# Interface changes in a minibinder against a Lactobacillus DUF4411 family protein

## The starting design

The starting design was a helical minibinder of 67 residues, modelled against a DUF4411 family protein from Lactobacillus.

Target sequence: MTKYLLDSNCFIEPMKRYYGFKIFPSFWEWFGKEINKTNSLLIVPKCVSNEINVDPNLAQWSQKNLVSVIYDENQDPLIWAEYGKVIKYIQDCGAYKSSSINEWKKIGKADPLLIAIAIKYNYQIVTFEKGSGQFAYDKNNRWNWKGNVGPMGHEPKIPDIARHFGITCLSLFELEKKLNLTI

Starting binder sequence: MKELTEKQQKKMLQIAKKIPIGPIHYFHELLDKKGIDLDSEEFEYILSDEGEKKFIKELKKFAKENQ

Computed backbone of the complex, before any changes:
């Protein structure tokens, strides 16, 4: 069964844009039920949980609902080889300026951790991030930087890098469809 | 990232519920397909009475084709 690894924006964007707690409380009830069902398909890295627990509007809901699906990356030594591969790729692919690479090398940066965990355990990543449009399949059928513009100054985008490693990204809206959200 | 007001969220929900099954994800999937940002004038038009009518017709077709 495919499992889904959730990015922080899967909680923050709904709260701020789509499903405010006052406007759409049934979304948050549904989400909590999906998270807490027997054999839940949803996984939340501890770094993501820590980020959303700082937000006073999300903290109560997240502390109540996320405990059962928290994956503590600091207690799993098996992902660090994959993390190294992710960092090496962004250094070597040619797409990024040093400042962009250094952003992903910061301790506790969730983005490369999400990809490393997904590679190790064959998870799909759920995120609202969109690719830059600067990556495509090359002549060897490998997903790489197109190289038709100079290196990017913005940080790497999860969908661009994850796809190089064969990892599927989907939005929260696509996950809602897969999980048959009806409201 | 721009937050949406409670009024905007309510209107968006009203529009999305005009289709029977999974209205929220189809609303956002169609916006994404059309490249419409929630910060855009096109999105504000969709929330107007005139824009809503046009968008609902397209949304019903999109939802039917993607069931």
């Amino acid at each position: 069964m495919t499992k889904y690894l959730l990015d922080s924006n899967c909680f923050i964007e709904p709260m701020k844009r789509y499903y405010g707690f006052k406007i759409f409380p049934s979304f948050w009830e549904w989400f909590g039920k999906e998270i807490n069902k027997t054999n839940s398909l949803l996984i939340v890295p501890k770094c993501v949980s820590n980020e959303i627990n700082v937000d006073p509007n999300l903290a109560q809901w997240s502390q109540k609902n996320l405990v059962s699906v928290i994956y503590d990356e600091n207690q799993d030594p098996l992902i660090w080889a994959e993390y190294g591969k992710v960092i090496k790729y962004i250094q070597d692919c040619g797409a990024y300026k040093s400042s962009s690479i250094n952003e992903w090398k910061k301790i506790g940066k969730a983005d490369p951790l999400l990809i490393a965990i997904a590679i190790k355990y064959n998870y799909q990543i759920v995120t609202f991030e969109k690719g830059s449009g600067q990556f495509a399949y090359d002549k060897n059928n490998r997903w790489n930087w197109k190289g038709n513009v100079g290196p990017m100054g913005h940080e790497p985008k999860i969908p661009d890098i994850a796809r190089h490693f064969g990892i599927t990204c989907l939005s929260l809206f696509e996950l809602e469809k897969k999980l048959n959200l009806t409201i | 990232m721009k937050e949406l007001t409670e009024k905007q969220q309510k209107k968006m929900l009203q529009i999305a519920k005009k289709i029977p099954i999974g209205p929220i994800h189809y609303f956002h999937e169609l916006l994404d397909k059309k490249g419409i940002d929630l910060d855009s004038e096109e999105f504000e038009y969709i929330l107007s009475d005139e824009g809503e009518k046009k968008f609902i017709k397209e949304l019903k077709k999109f939802a039917k084709e993607n069931q």

All structures and effects on binding described here come from computation rather than experiment.

The binder's N-terminal loop ran along target E13, K16 and R17, with a backbone hydrogen bond between L4 and target K16. Its first helix lay against a target loop containing G20, I23 and F24. In its second helix, I24, H25 and H28 met a largely aromatic surface formed by target Y18, Y19, F24 and F173, with K177 alongside. Further along the binder, L38 rested on target R17 and Y18, and D39 formed a salt bridge with that arginine.

Each variant was made from the current lead, meaning the best design up to that point, and compared with it. Changes always refer to the binder.

## The N-terminal loop and the first two helices

The L4T+Q9F+K17I variant ranked lower than the starting design and could not be placed on the target with confidence. L4 had packed against target R17, Q9 had hydrogen-bonded to the backbone of target G20, and binder K17 had only grazed target I183. Threonine offers less nonpolar surface than leucine, and a phenylalanine side chain cannot replace the glutamine's hydrogen bond. Either could have mattered, but the three changes were not separated.

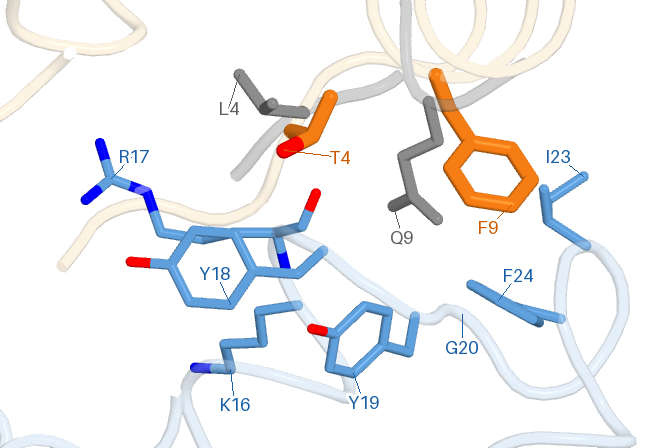
Q9F and L4T, overlaid on the earlier design's pose near target K16, R17, G20 and I23, with old side chains in gray, new ones in orange and target residues in blue. The close-ups each come from a single predicted structure, whose polar contacts are dashed; the text counts only contacts that most of the models share.

I21N scored far above the starting design and became the current lead. Neither side chain made steady contact with the target from this position, in the loop before the second helix. Nearby, however, I24 gained a backbone hydrogen bond with target I183 and H28 reached target Y19, while E3 lost its salt bridge to target K16 and Q9 its packing on target R17. Asparagine often suits turns, so it may have helped the loop present the second helix to the target.

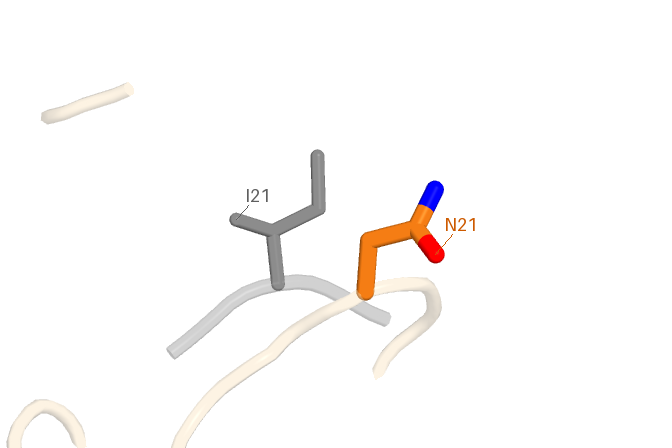
I21N, with no target residue close enough to be drawn.

With M1R+H28I, the design fell far below the current lead. M1 had lain across target E13, K16 and R17, whereas arginine brought a positive charge close to R17. Isoleucine at position 28 still touched target Y18 and F173 but not Y19, and the backbone bond from I24 to target I183 disappeared. Charge repulsion and a poorer fit among the aromatic rings were both plausible causes.

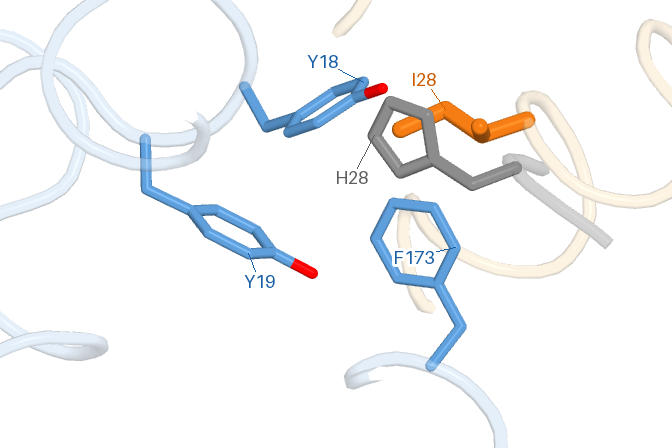
H28I beside target Y18, Y19 and F173.

Q9E+P23L also ranked lower. Glutamate retained the contacts with target G20 and I23 and added F24, while the loop residue at position 23 moved from target L181 and T182 to T182 and I183. H25 exchanged target E176 and K177 for L181, and H28 gained a hydrogen bond to the backbone of target Y18. These trades did not clearly explain the result, although losing proline may have loosened the loop.

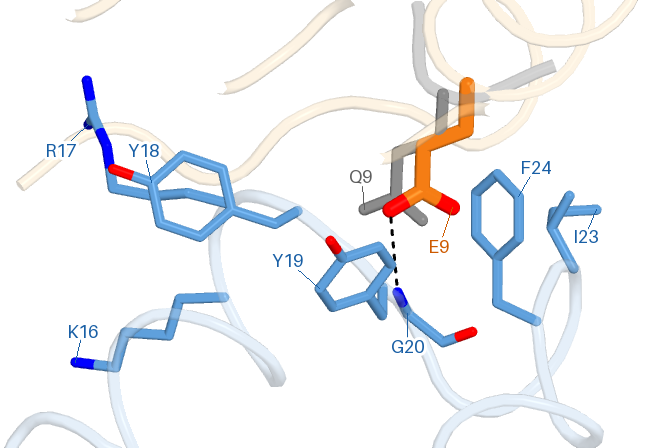
Q9E near target R17, G20, I23 and F24.

The E6P+M12F+E29Q variant scored far below the current lead, with no reliable binding pose. E6 had packed on target K22 and I23 and formed a salt bridge with the lysine, whereas M12 and E29 had only brushed the target. Proline removed that charge and could have altered the start of the first helix, though the other two changes may have contributed.

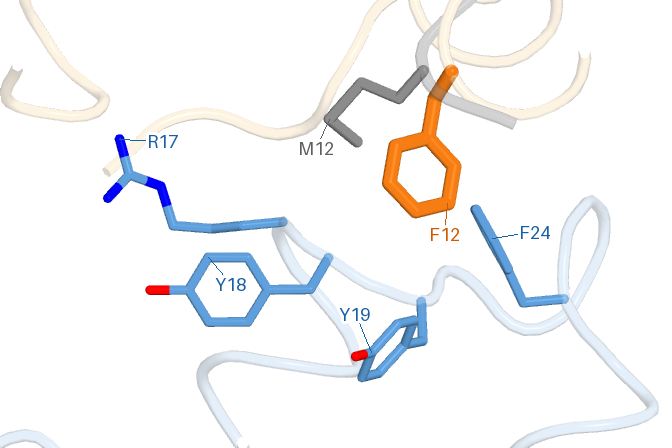
M12F, overlaid on the earlier design's pose near target R17, Y18, Y19 and F24.

E6D ranked higher and joined I21N in the current lead. Aspartate preserved the salt bridge with target K22 and the packing on target I23, although it no longer packed against the lysine. Q9 gained a hydrogen bond to the backbone of target R17. The shorter acid, a common residue at the start of helices, may have seated the first helix better while keeping the same charge.

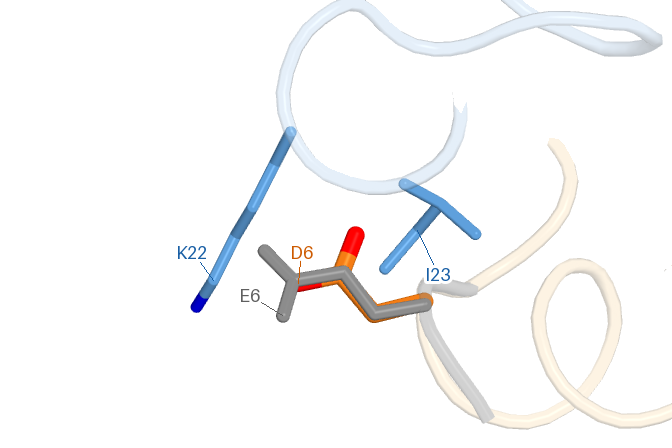
E6D beside target K22 and I23.

## The second helix and the contacts around target R17

H28L placed the design far below the current lead. Leucine touched the same target residues as histidine, Y18, Y19 and F173, so the contacts alone did not account for the drop. Neighbouring E29 gained packing on target F173 and a salt bridge with K177, but also approached the like-charged target E174. Together with the earlier isoleucine variant, this suggested that the site suited the flat, polar histidine ring better than an aliphatic side chain.

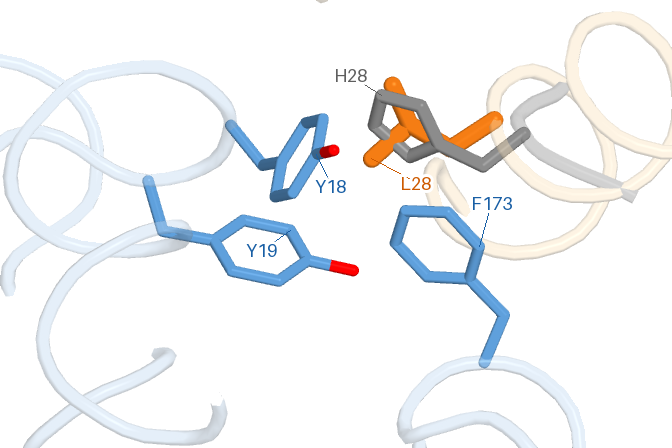
H28L among target Y18, Y19 and F173.

E3K+M12Q+H25P ranked lower. Position 3 still packed on target K16, now with a like charge, and Q12 hydrogen-bonded to the backbone of target R17. Proline at position 25 touched target F173 in place of E176 and K177, and P23 lost its contacts with target L181 and T182. A new salt bridge from E29 to target K177 and rearranged contacts at Q9 evidently did not compensate. The binder's reduced contact with the target's C-terminal region was one possible cause.

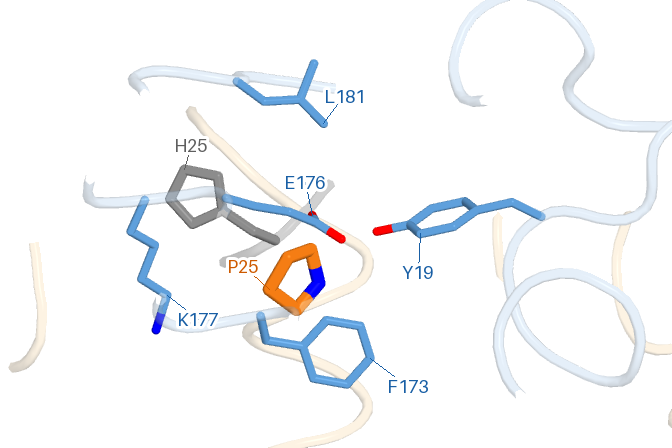
H25P near target F173, E176, K177 and L181.

On its own, L4E scored far below the current lead and left the binding pose uncertain. Leucine had combined a backbone hydrogen bond to target K16 with packing on target R17. An acid might seem a good partner for these basic residues, but their side chains also have long hydrocarbon stems. The result suggested that nonpolar packing mattered more here than complementary charge.

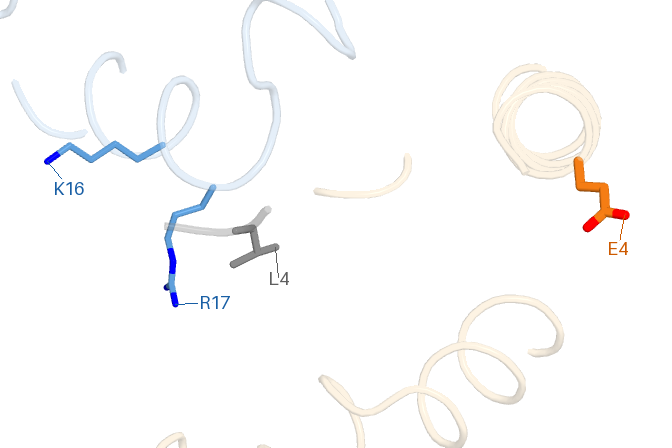
L4E, overlaid on the earlier design's pose beside target K16 and R17.

The conservative change L38I ranked lower. Both isomers packed on target R17 and Y18. D37 gained a salt bridge with target R17, while Q9 lost its hydrogen bond to that residue's backbone. Branching closer to the main chain may have altered the fit around the arginine, but the contacts offered no firm explanation.

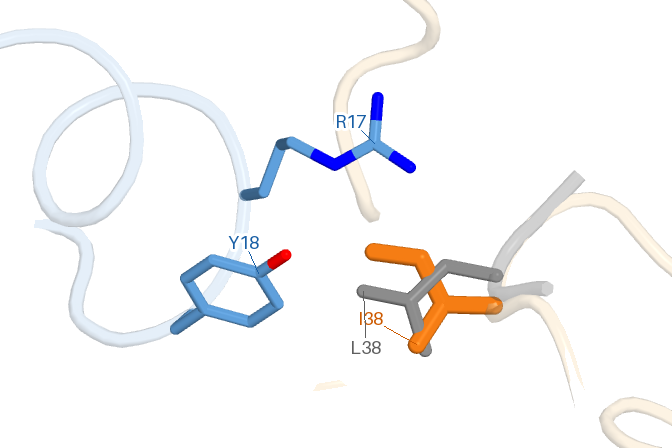
L38I against target R17 and Y18.

I24Y+D32A scored above the current lead and replaced it. Tyrosine kept the packing on target Y19 and the backbone bond with I183, traded packing on I183 for target F24, and added a hydrogen bond to the backbone of target Y18. D32 had made only marginal contact with target K130 and F173, and alanine made no steady contact. Elsewhere, H25 and N66 gained hydrogen bonds to target L181 and K177, respectively, while P23 lost target L181 and H28 lost target Y19. An aromatic ring with a hydroxyl seemed well matched to this site, although it was never tested without D32A.

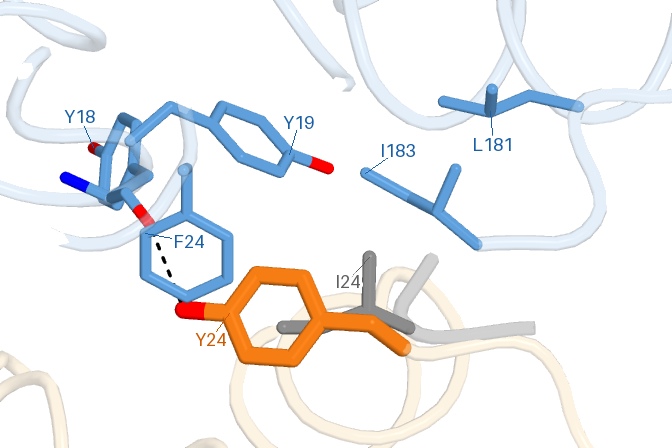
I24Y among target Y18, Y19, F24, L181 and I183.

K2R+L4I+H25F ranked higher again, and all three changes were carried forward. Positions 2 and 4 kept their contacts with target K16 and R17. Phenylalanine at position 25 still packed on target F173, E176 and K177, and replaced histidine's hydrogen bond to the L181 backbone with packing on that residue. Y24 also gained packing on target Y18, and E29 on target F173. A more hydrophobic ring plausibly suited this patch, but no change could be credited individually.

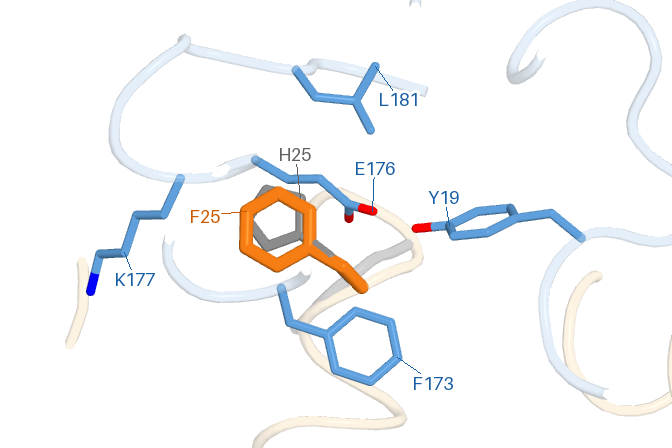
H25F against target F173, E176, K177 and L181.

## The contacts with target K16, F24 and F173

The I4L+H28F variant ranked far lower than the current lead. Both positions retained their partners, and Q9 gained contacts with target K16 and R17, but the recently acquired packing of Y24 on target Y18 and of E29 on target F173 was lost. Since leucine had occupied position 4 in earlier leads, H28F was the likelier cause, though it was not isolated. An aromatic ring alone may not have been enough to stand in for histidine.

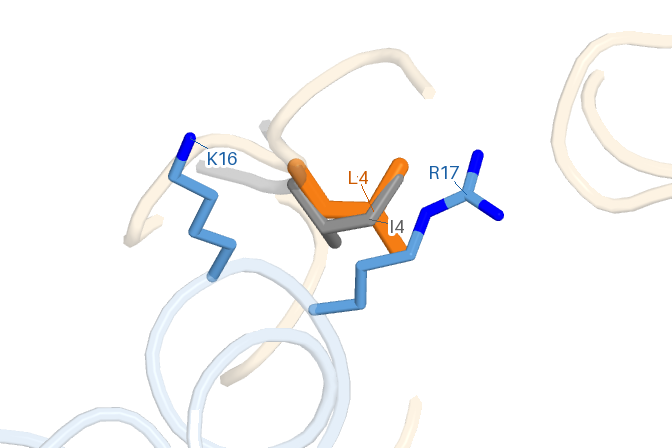
I4L beside target K16 and R17.

R2F+Q9D+Y24Q scored far below the current lead, and its position on the target was unresolved. R2 had interacted with target R17 through a backbone hydrogen bond, which phenylalanine could in principle keep. Aspartate is shorter than glutamine and normally cannot donate a side-chain hydrogen bond to target G20, while Y24Q removed the ring that had contacted target Y18, Y19 and F24. The individual contributions remained unknown.

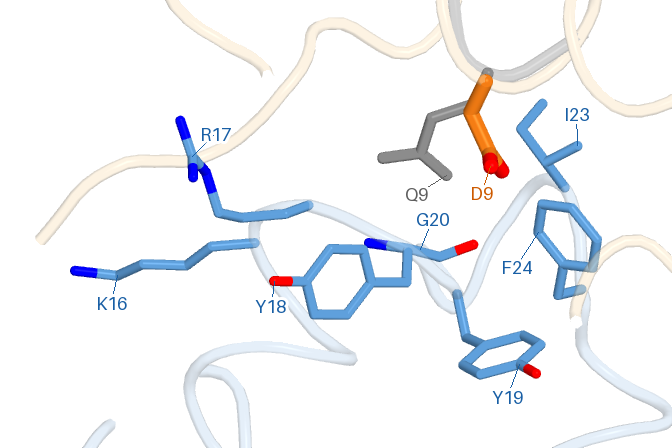
Q9D, overlaid on the earlier design's pose near target R17, G20, I23 and F24.

For I4D+F25E+H28F, the ranking was likewise far lower, and no dependable pose emerged. Acids replaced the nonpolar side chains that had packed on target R17 and on the patch around target F173 and L181, and one of them risked repulsion from target E176. H28 had also packed on target Y18 and F173. The outcome was consistent with earlier variants at positions 4 and 28 but did not distinguish among the changes.

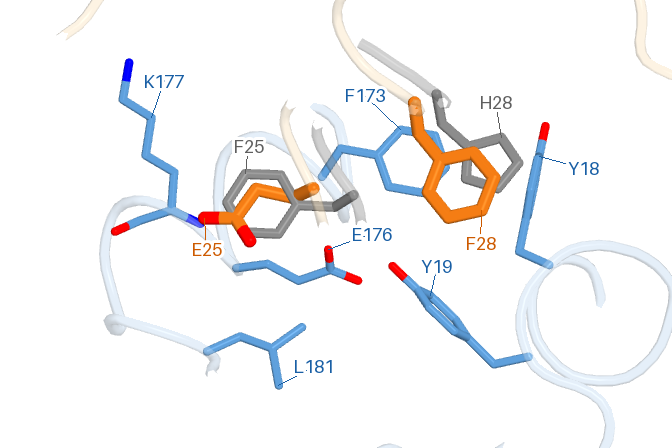
F25E and H28F near target Y18, F173, E176, K177 and L181.

L13A fell far below the current lead. Alanine still touched target F24, as leucine had, and Q9 gained packing on target R17. A methyl group covers much less of an aromatic ring, however, so the drop probably reflected lost hydrophobic burial, against the target or within the binder itself.

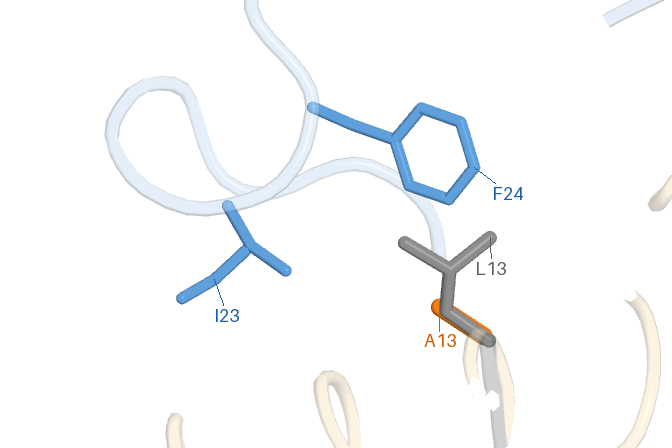
L13A beside target I23 and F24.

## The final design

The best design overall carried K2R+L4I+E6D+I21N+I24Y+H25F+D32A. It scored far above the starting design, and its interface was predicted with confidence.

Final binder sequence: MREITDKQQKKMLQIAKKIPNGPYFYFHELLAKKGIDLDSEEFEYILSDEGEKKFIKELKKFAKENQ

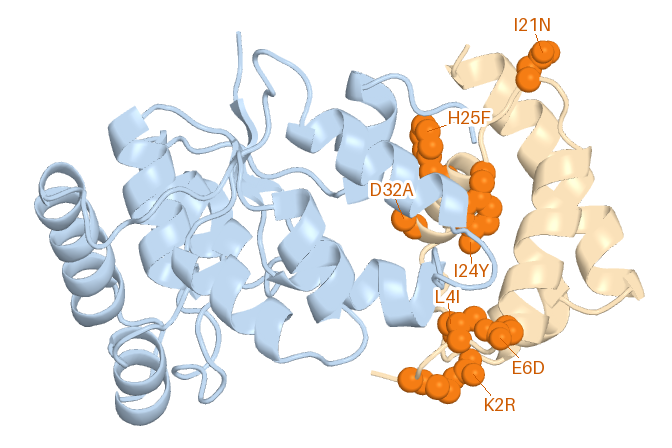
The final complex, with the target in pale blue, the binder in pale orange and side chains that differ from the start as orange spheres.

## What the target wants from a binder

The predictions favored a binder that covered the target's aromatic surface with well-fitted side chains. Leucine at position 13 lay on target F24, and histidine at 28 on target Y18 and F173, with both supported by single changes. Tyrosine at 24 bridged target Y18, Y19 and F24, and phenylalanine at 25 covered target F173, E176, K177 and L181, although both arrived with other changes. Asparagine at 21 was strongly favored over isoleucine despite making no steady contact.

Around target K16 and R17, the predictions favored backbone hydrogen bonds from positions 2 and 4, a branched nonpolar side chain at 4, and leucine at 38. D39 supplied a salt bridge to target R17 but was never varied. Aspartate was preferred at 6, against target I23, although its salt bridge with target K22 did not persist in the final model. Every lead kept glutamine at 9, hydrogen-bonded to target G20.

The clearest changes to avoid were glutamate at 4, alanine at 13, leucine at 28 and, less severely, isoleucine at 38. Arginine at 1, proline at 6 or 25, and the other replacements at 9 and 28 appeared only in lower-ranking combinations, so the predictions argued against them less firmly.